Target, a rhodanese-like domain-containing protein from Archaea: MTSFPIITAEELRGRLYSRQNILILDTNEKEYYDNGHIPGAKHLPYQGMVMELRKMNIPKNMEVITYCKNSMCTACHIAAEKLKILGYTNIKILVEGTDGWAKAGFRLEK
Starting binder, a nanobody of 113 residues: DVQLQASGGGSVQAGGSLRLSCVASQNISDFILMGWYRQVPGSQRERVALILPSGTHYAGSVEGRFTISRDNAKNSIYLQMNNLKPEDSAVYYCRAVDENSYWGQGTQVTVSS

Here is the predicted structure of the unmutated complex.
């Protein structure tokens, strides 16, 4: 059994620049999301994720990236697990989160 | 209330091995995630290894040397630490997560050169 692949902040920024069709999920609490998130990220904590994903009608083979605040938090790992259970096949985790994105010098959106 | 008890730490020379154990007070199948973290005094706690139903995650500094595993019958997770280095010296904590997060008391690992 293999874990979910990790994506770096640099790799994710490259996907945004090339306008690739990806879904970026911010799994932080709403307050953290509102104070700054990766450009284009949707707020979707793992609590209630199943219901919300069904409404979005996202193709199961779409690249989905989960993240939270930093390497200490676990929300993005739990969200990725739930996505796999729902049948998503192309899931990656930005383990360094918003903290790592900002540390790399990349802009957060509000 | 969930209790986690870590053990198996000790002193070892560089290149040596240790196996840490963490015993939970309830069925570990009830947790979404379990894992090992470590902390050096004056630094923040860092992730070492995680275990989920989908598989395992490791910090880059320990990948290939450390192995996390679980034994549901014993309500335990383990960390097999091989080829230990002085920079692996820390207090190691186990963690379990459901809707809440639970921590063990830690076990000291000291690696001498």
């Amino acid at each position: 059994m293999t874990s979910f692949p990790i994506i770096t902040a640099e790799e994710l920024r490259g996907r945004l620049y090339s306008r690739q069709n990806i879904l970026i999920l911010d799994t932080n609490e709403k307050e953290y999301y509102d104070n700054g998130h990766i450009p284009g990220a949707k707020h979707l904590p793992y609590q209630g994720m199943v219901m919300e994903l069904r409404k979005m009608n996202i193709p199961k083979n779409m690249e989905v990236i989960t993240y939270c605040k930093n390497s200490m938090c676990t929300a993005c790992h739990i969200a990725a697990e739930k996505l796999k259970i729902l049948g998503y096949t192309n899931i990656k985790i930005l383990v360094e989160g918003t903290d790592g994105w900002a540390k790399a010098g990349f802009r957060l959106e509000k | 209330d969930v209790q986690l008890q870590a053990s198996g730490g000790g002193s070892v020379q560089a290149g040596g091995s240790l196996r840490l154990s963490c015993v939970a007070s309830q069925n570990i199948s009830d947790f979404i995630l379990m894992g090992w973290y470590r902390q050096v005094p004056g630094s923040q706690r860092e992730r070492v290894a995680l275990i989920l139903p989908s598989g395992t995650h490791y910090a880059g500094s320990v990948e290939g040397r450390f192995t996390i595993s679980r034994d549901n019958a014993k309500n335990s997770i383990y960390l097999q630490m091989n080829n230990l280095k002085p920079e692996d010296s820390a207090v190691y904590y186990c963690r379990a997560v459901d809707e809440n997060s639970y921590w063990g008391q830690g076990t000291q690992v000291t690696v001498s050169s």

The target may be a single domain of a longer protein. The site in question combines the start of its chain (M1, T2, S3, F4, I6), the loop residues Y46, S71, M72 and V95, and a helical stretch with T74, H77, I78, E81 and K84. It is a mixed surface: greasy side chains sit beside an acid, a lysine and a histidine. Binder residues are numbered straight along the chain, not by an antibody scheme.

Everything here about structure and binding is inferred by computation; none of it was observed in an experiment. The starting nanobody had no reliably predicted placement on the target, so the first comparisons can't be read contact by contact. Each variant was made from the best sequence so far, called the parent sequence.

## L50P + R95Y

Once L50P and R95Y were made together, the predicted interaction with the target was undermined, and the parent sequence stayed as it was. L50 is in CDR2 and R95 at the start of CDR3. The first substitution replaced a flexible greasy side chain with a rigid ring; the second exchanged a positive charge for an aromatic ring with a hydroxyl. Neither the old residues nor the new ones had a trustworthy modelled position, so the contacts don't explain the drop, and the two changes can't be separated.

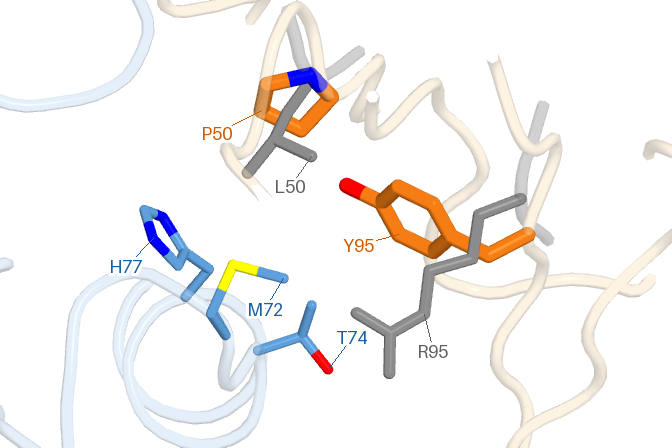
Close-up of L50P and R95Y, with the old side chains in gray, the new ones in orange and target residues M72, T74 and H77 in blue. Dashes in these pictures mark polar contacts in a single prediction; some don't hold up in repeat predictions, and the text doesn't count them.

## N100D

The N100D variant was compared with the parent sequence, and its predicted binding was judged worse. The substitution was not kept. N100 lies in CDR3, and aspartate is almost the same size as asparagine, so the main change was a new negative charge in place of a neutral amide. That charge may have been unwelcome, either at the target or within the loop. With no dependable pose before or after, the model doesn't say which.

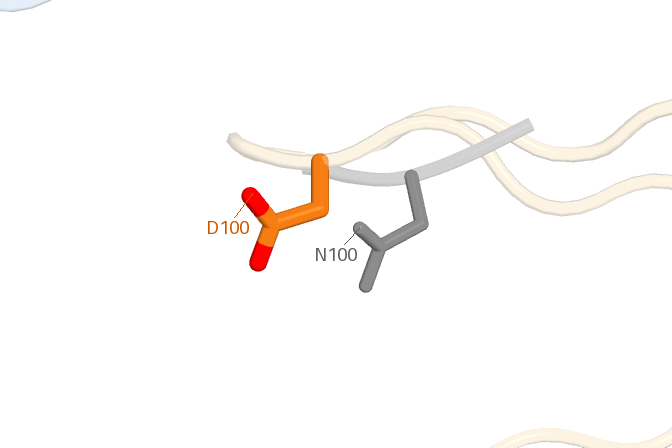
Close-up of N100D, with no target residue close enough to be drawn.

## S54G

With S54G in place, the binder was predicted to underperform the parent sequence, which was therefore retained. S54 is in CDR2. Going to glycine removed the side chain, and with it a small hydroxyl able to hydrogen-bond; glycine also makes a loop more flexible. Either loss could have hurt, but the placement was too uncertain on both sides of the comparison to show what S54 had been doing.

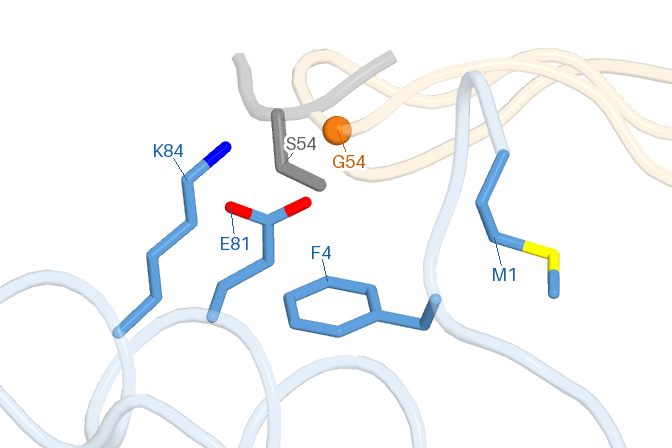
Close-up of S54G, with target residues M1, F4, E81 and K84.

## L33Y

The predicted grip of the L33Y variant on the target loosened, so L33 stayed. This CDR1 position went from a medium-sized, purely greasy side chain to a larger aromatic one carrying a hydroxyl. A plausible reading is that the extra bulk or polarity didn't suit the position. No confident contacts were available to test that.

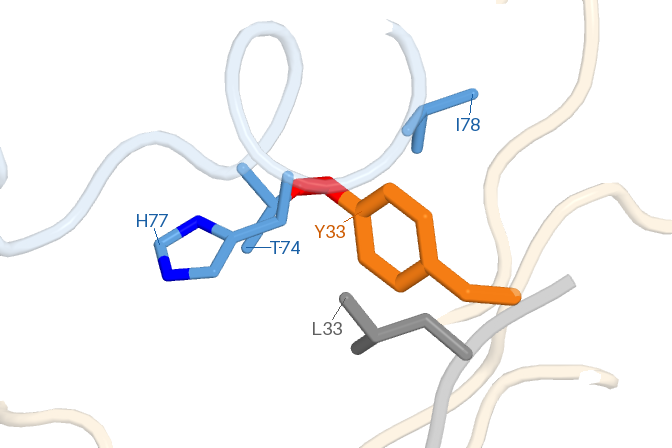
Close-up of L33Y, with target residues T74, H77 and I78.

## L52N

Once L52N was made, the predicted interaction with the target was undermined, and the parent sequence was unchanged. L52 is another CDR2 leucine, and asparagine swaps its greasy surface for a polar amide. If L52 was meant to lie against nonpolar target surface, that exchange would be costly. This is an inference from chemistry alone, because neither version had a reliable modelled pose.

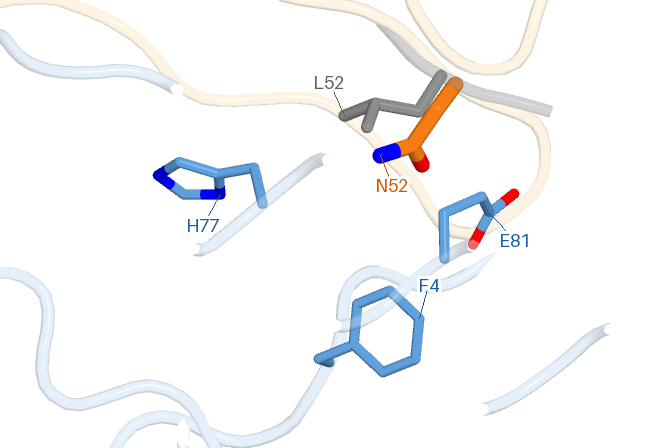
Close-up of L52N, with target residues F4, H77 and E81.

## P53G

The P53G variant was compared with the parent sequence, and its predicted binding was judged worse. P53 remained. The substitution took the most rigid residue in CDR2 and put the most flexible one in its place, also removing the small nonpolar surface of the ring. A less well-held loop is a reasonable suspicion, though no trustworthy contact supports or excludes it.

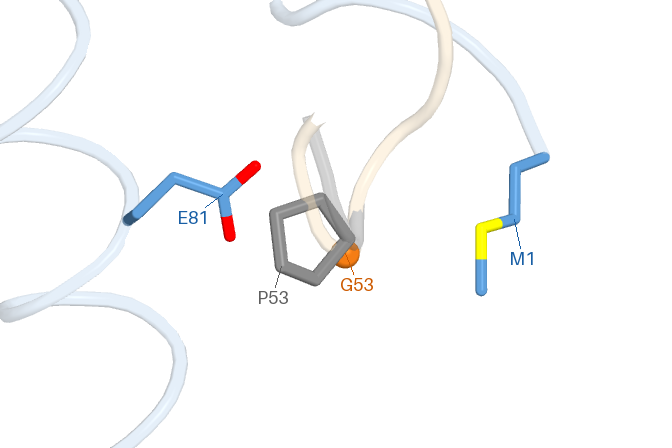
Close-up of P53G, with target residues M1 and E81.

## D30R

With D30R in place, the binder was predicted to outperform the parent sequence, so R30 was carried forward. This CDR1 substitution reversed the charge, from a short acid to a long base. D30 had no dependable modelled contact, and R30 made no lasting one with the target either. The gain therefore can't be assigned to a particular partner. An effect of charge at longer range is possible, but the contacts don't establish it.

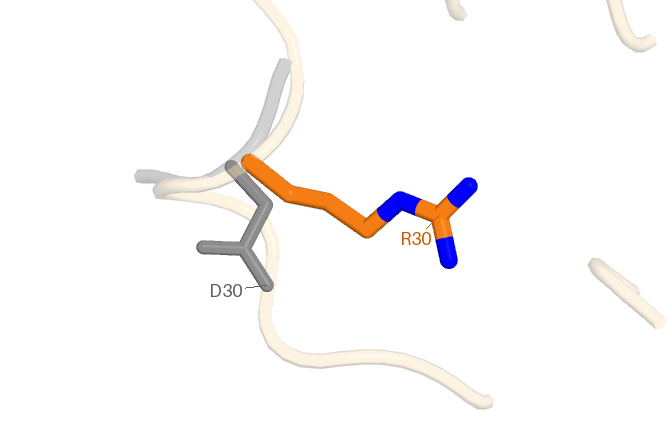
Close-up of D30R, with no target residue close enough to be drawn.

## L33V + H57D

The predicted grip of the L33V + H57D variant on the target tightened, and both substitutions joined R30 in the new parent sequence. In CDR1, L33 had rested against the target's T74, while the smaller V33 settled against I78. In CDR2, H57 had lain against I6 and H77; D57 made only slight contact with S3, I6 and H77. Elsewhere, the side chain of the binder's S54 gained a hydrogen bond to K84. That bond may have helped, but the two changes came together, so neither can be credited alone.

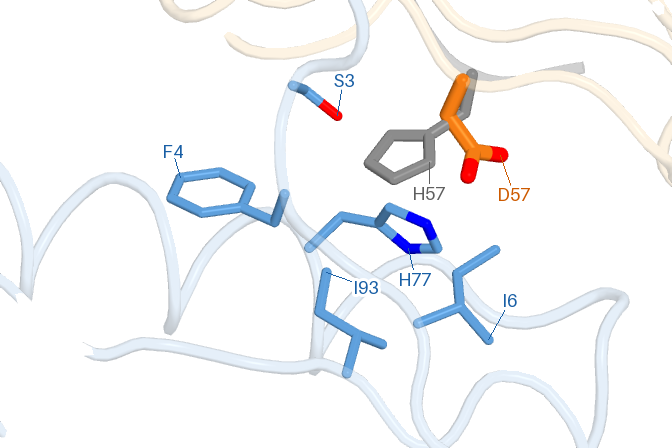
Close-up of L33V and H57D, with target residues S3, F4, I6, H77 and I93.

## V33I

Once V33I was made, the predicted interaction with the target was preserved at about the level of the parent sequence, which kept V33. Isoleucine is slightly larger than valine, but equally nonpolar and also branched next to the backbone. V33 had sat against I78; I33 moved to T74. The variant also lost a hydrogen bond from the side chain of the binder's Y37 to the backbone of M72. The similar character of the two side chains probably accounts for the small net effect.

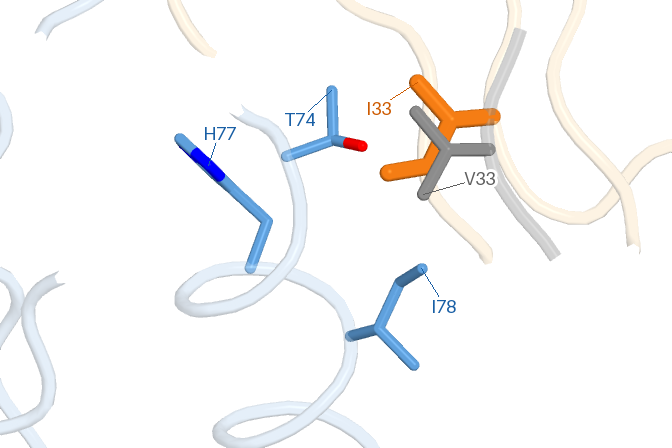
Close-up of V33I, with target residues T74, H77 and I78.

## R30D + V33L

The R30D + V33L variant was compared with the parent sequence, and its predicted binding was judged far worse. R30 and V33 both stayed. The pair restored the starting residues at these CDR1 positions while leaving D57 in place. R30 had no steady contact to lose, whereas V33 had been resting on I78; in the variant, neither position had a confident placement. The result fits a preference for the R30 and V33 combination, but doesn't show how much each residue contributes.

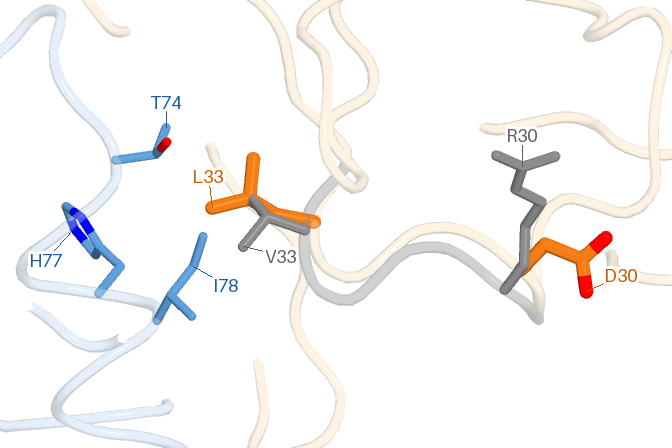
Close-up of R30D and V33L, with target residues T74, H77 and I78.

## S54H + D98W

With S54H and D98W in place, the binder was predicted to underperform the parent sequence by a large margin, and neither substitution was kept. S54, in CDR2, had been busy: it lay against S3 and F4, its side chain hydrogen-bonded to E81 and K84, and its backbone also bonded to E81. D98, in CDR3, had only grazed Y46. Both replacements are much bulkier, and the confident pose disappeared. Crowding is a likely cause, but the pair doesn't reveal which position was responsible.

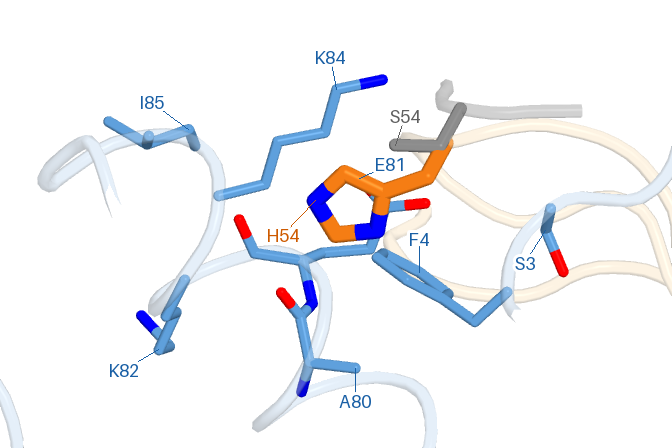
Close-up of S54H, with the variant laid onto the earlier design's pose and target residues S3, F4, A80, E81, K82, K84 and I85.

## T56I

The predicted grip of the T56I variant on the target loosened severely, so T56 stayed. This CDR2 threonine had paired backbone to backbone with M1 and S3, while its side chain hydrogen-bonded to the backbone of M1. Isoleucine is also branched, but has no hydroxyl, so it can't replace that side-chain bond. The loss probably contributed, although the variant had no reliable pose in which to check the backbone pairing.

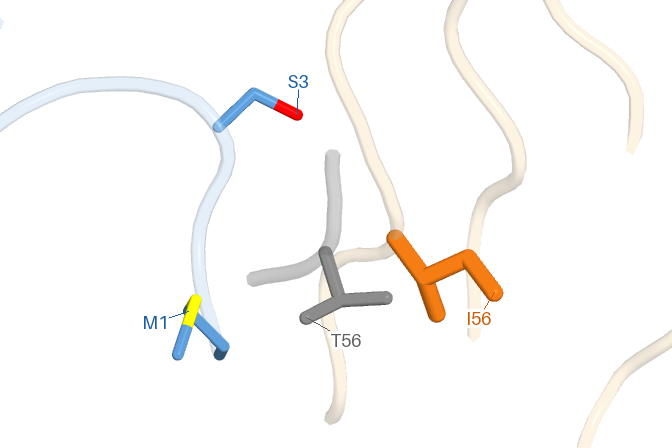
Close-up of T56I, with target residues M1 and S3.

## D98V

Once D98V was made, the predicted interaction with the target was preserved at about the level of the parent sequence, and D98 was retained. The CDR3 substitution replaced a charged side chain with a nonpolar one. D98 had made only slight contact with Y46, and V98 did little more, grazing Y46 and I78. With so little resting on this side chain, it makes sense that losing its charge cost almost nothing.

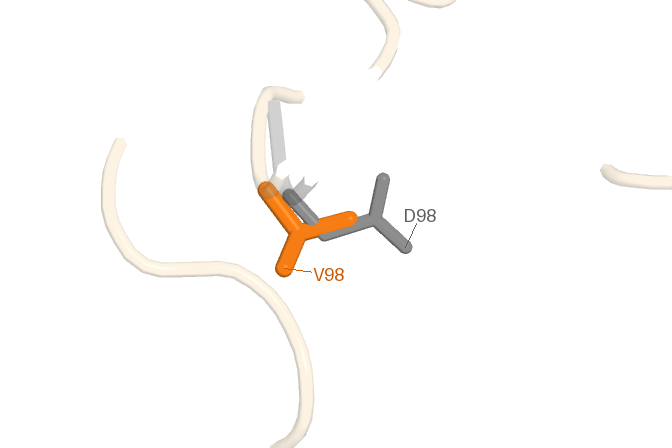
Close-up of D98V, with no target residue close enough to be drawn.

## G55S

The G55S variant was compared with the parent sequence, and its predicted binding was judged far better. S55 was carried forward alongside R30, V33 and D57. G55, in CDR2, had only skimmed M1 and S3. S55 lay against T2 and F4, and hydrogen-bonded to E81 through both its side chain and its backbone. Other binder residues shifted too: I32 reached Y46, V33 reached T74 and I51 reached M1, while S54 gave up its packing on F4 and its bond to K84. The added hydroxyl, a natural partner for an acid, likely accounts for part of the gain.

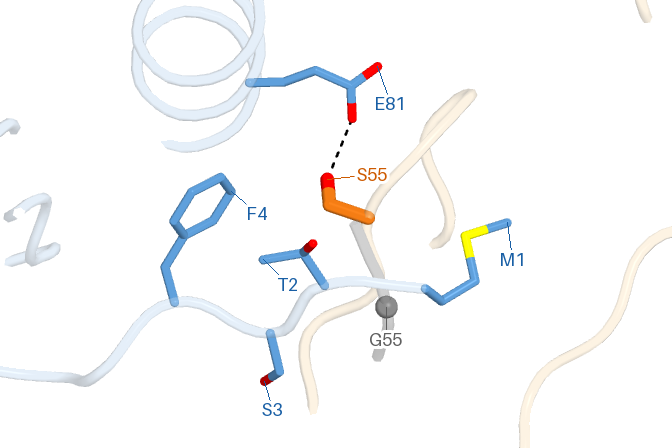
Close-up of G55S, with target residues M1, T2, S3, F4 and E81.

## D57E

With D57E in place, the binder was predicted to underperform the parent sequence by a wide margin, so D57 stayed. Glutamate keeps the negative charge but is one carbon longer. Both D57 and E57 lay against H77, and the neighboring T56 even gained a backbone hydrogen bond to S3. The listed contacts therefore don't explain the fall. The extra length is the obvious suspect, but only a suspect.

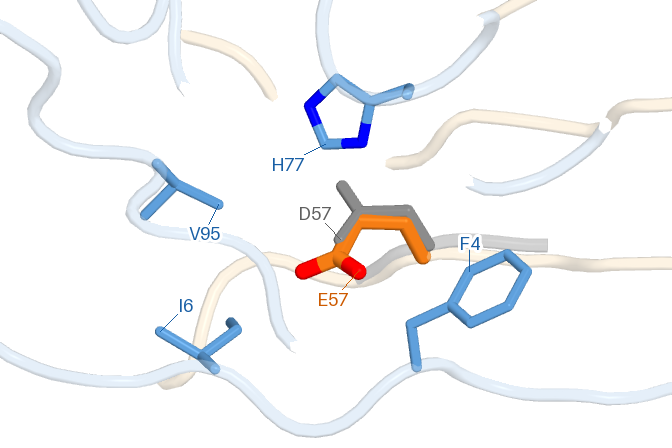
Close-up of D57E, with target residues F4, I6, H77 and V95.

## V97P

The predicted grip of the V97P variant on the target neither tightened nor loosened appreciably, and the parent sequence kept V97. In CDR3, V97 had only brushed T74, whereas P97 packed against it more fully. L50 also reached T74, and the backbones of S54 and T56 gained hydrogen bonds to K84 and S3. Against that, I32 lost Y46 and R45 lost M72. These gains and losses may roughly have cancelled out.

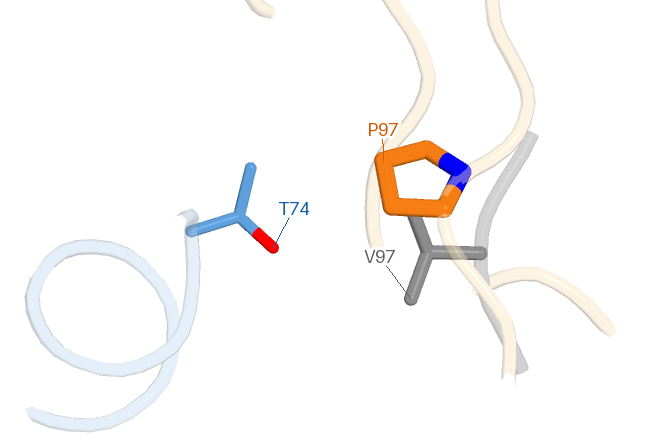
Close-up of V97P, with target residue T74.

## The final sequence

The best design carried D30R, L33V, G55S and H57D, and was predicted to bind far better than the start, with a confident modelled interface: DVQLQASGGGSVQAGGSLRLSCVASQNISRFIVMGWYRQVPGSQRERVALILPSSTDYAGSVEGRFTISRDNAKNSIYLQMNNLKPEDSAVYYCRAVDENSYWGQGTQVTVSS

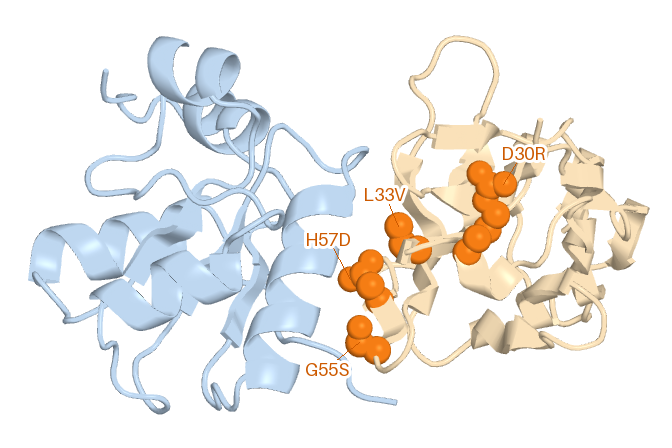
The whole final complex, with the target in pale blue, the binder in pale orange and the side chains that differ from the start as orange spheres.

## What this site wants from a binder

The predictions favored a CDR2 that combines small hydroxyl side chains with greasy neighbors. S54 and S55 both hydrogen-bonded to E81 through side chain and backbone, and T56 paired with the backbone of T2 while resting on M1. Keep these residues small and polar: glycine was worse at 54 and far worse than serine at 55, and isoleucine was strongly disfavored at 56. Histidine at 54 also looks risky, though it was tried only with D98W.

Around them, I51 covered M1, L50 lay on H77, and L52 spanned H77, I78 and E81. Asparagine at 52 was unfavorable, as was glycine in place of P53, which rested on E81. At 57, aspartate was much preferred to glutamate; its advantage over histidine is less certain, since that change came with L33V.

In CDR1, I32 met Y46 and I78, while V33 met T74 and I78. Position 33 suited valine or isoleucine, but not tyrosine in the starting background. Arginine was preferred to aspartate at 30, for reasons the contacts leave open.

M72 was held by Y37, R45, R95 and W103, with the Y37 and R95 side chains bonding to its backbone, while R47 covered V95. That argues for keeping R95, although its replacement was tested only alongside L50P. Elsewhere in CDR3, 97 and 98 tolerated modest nonpolar changes, but an added negative charge at 100 was unfavorable.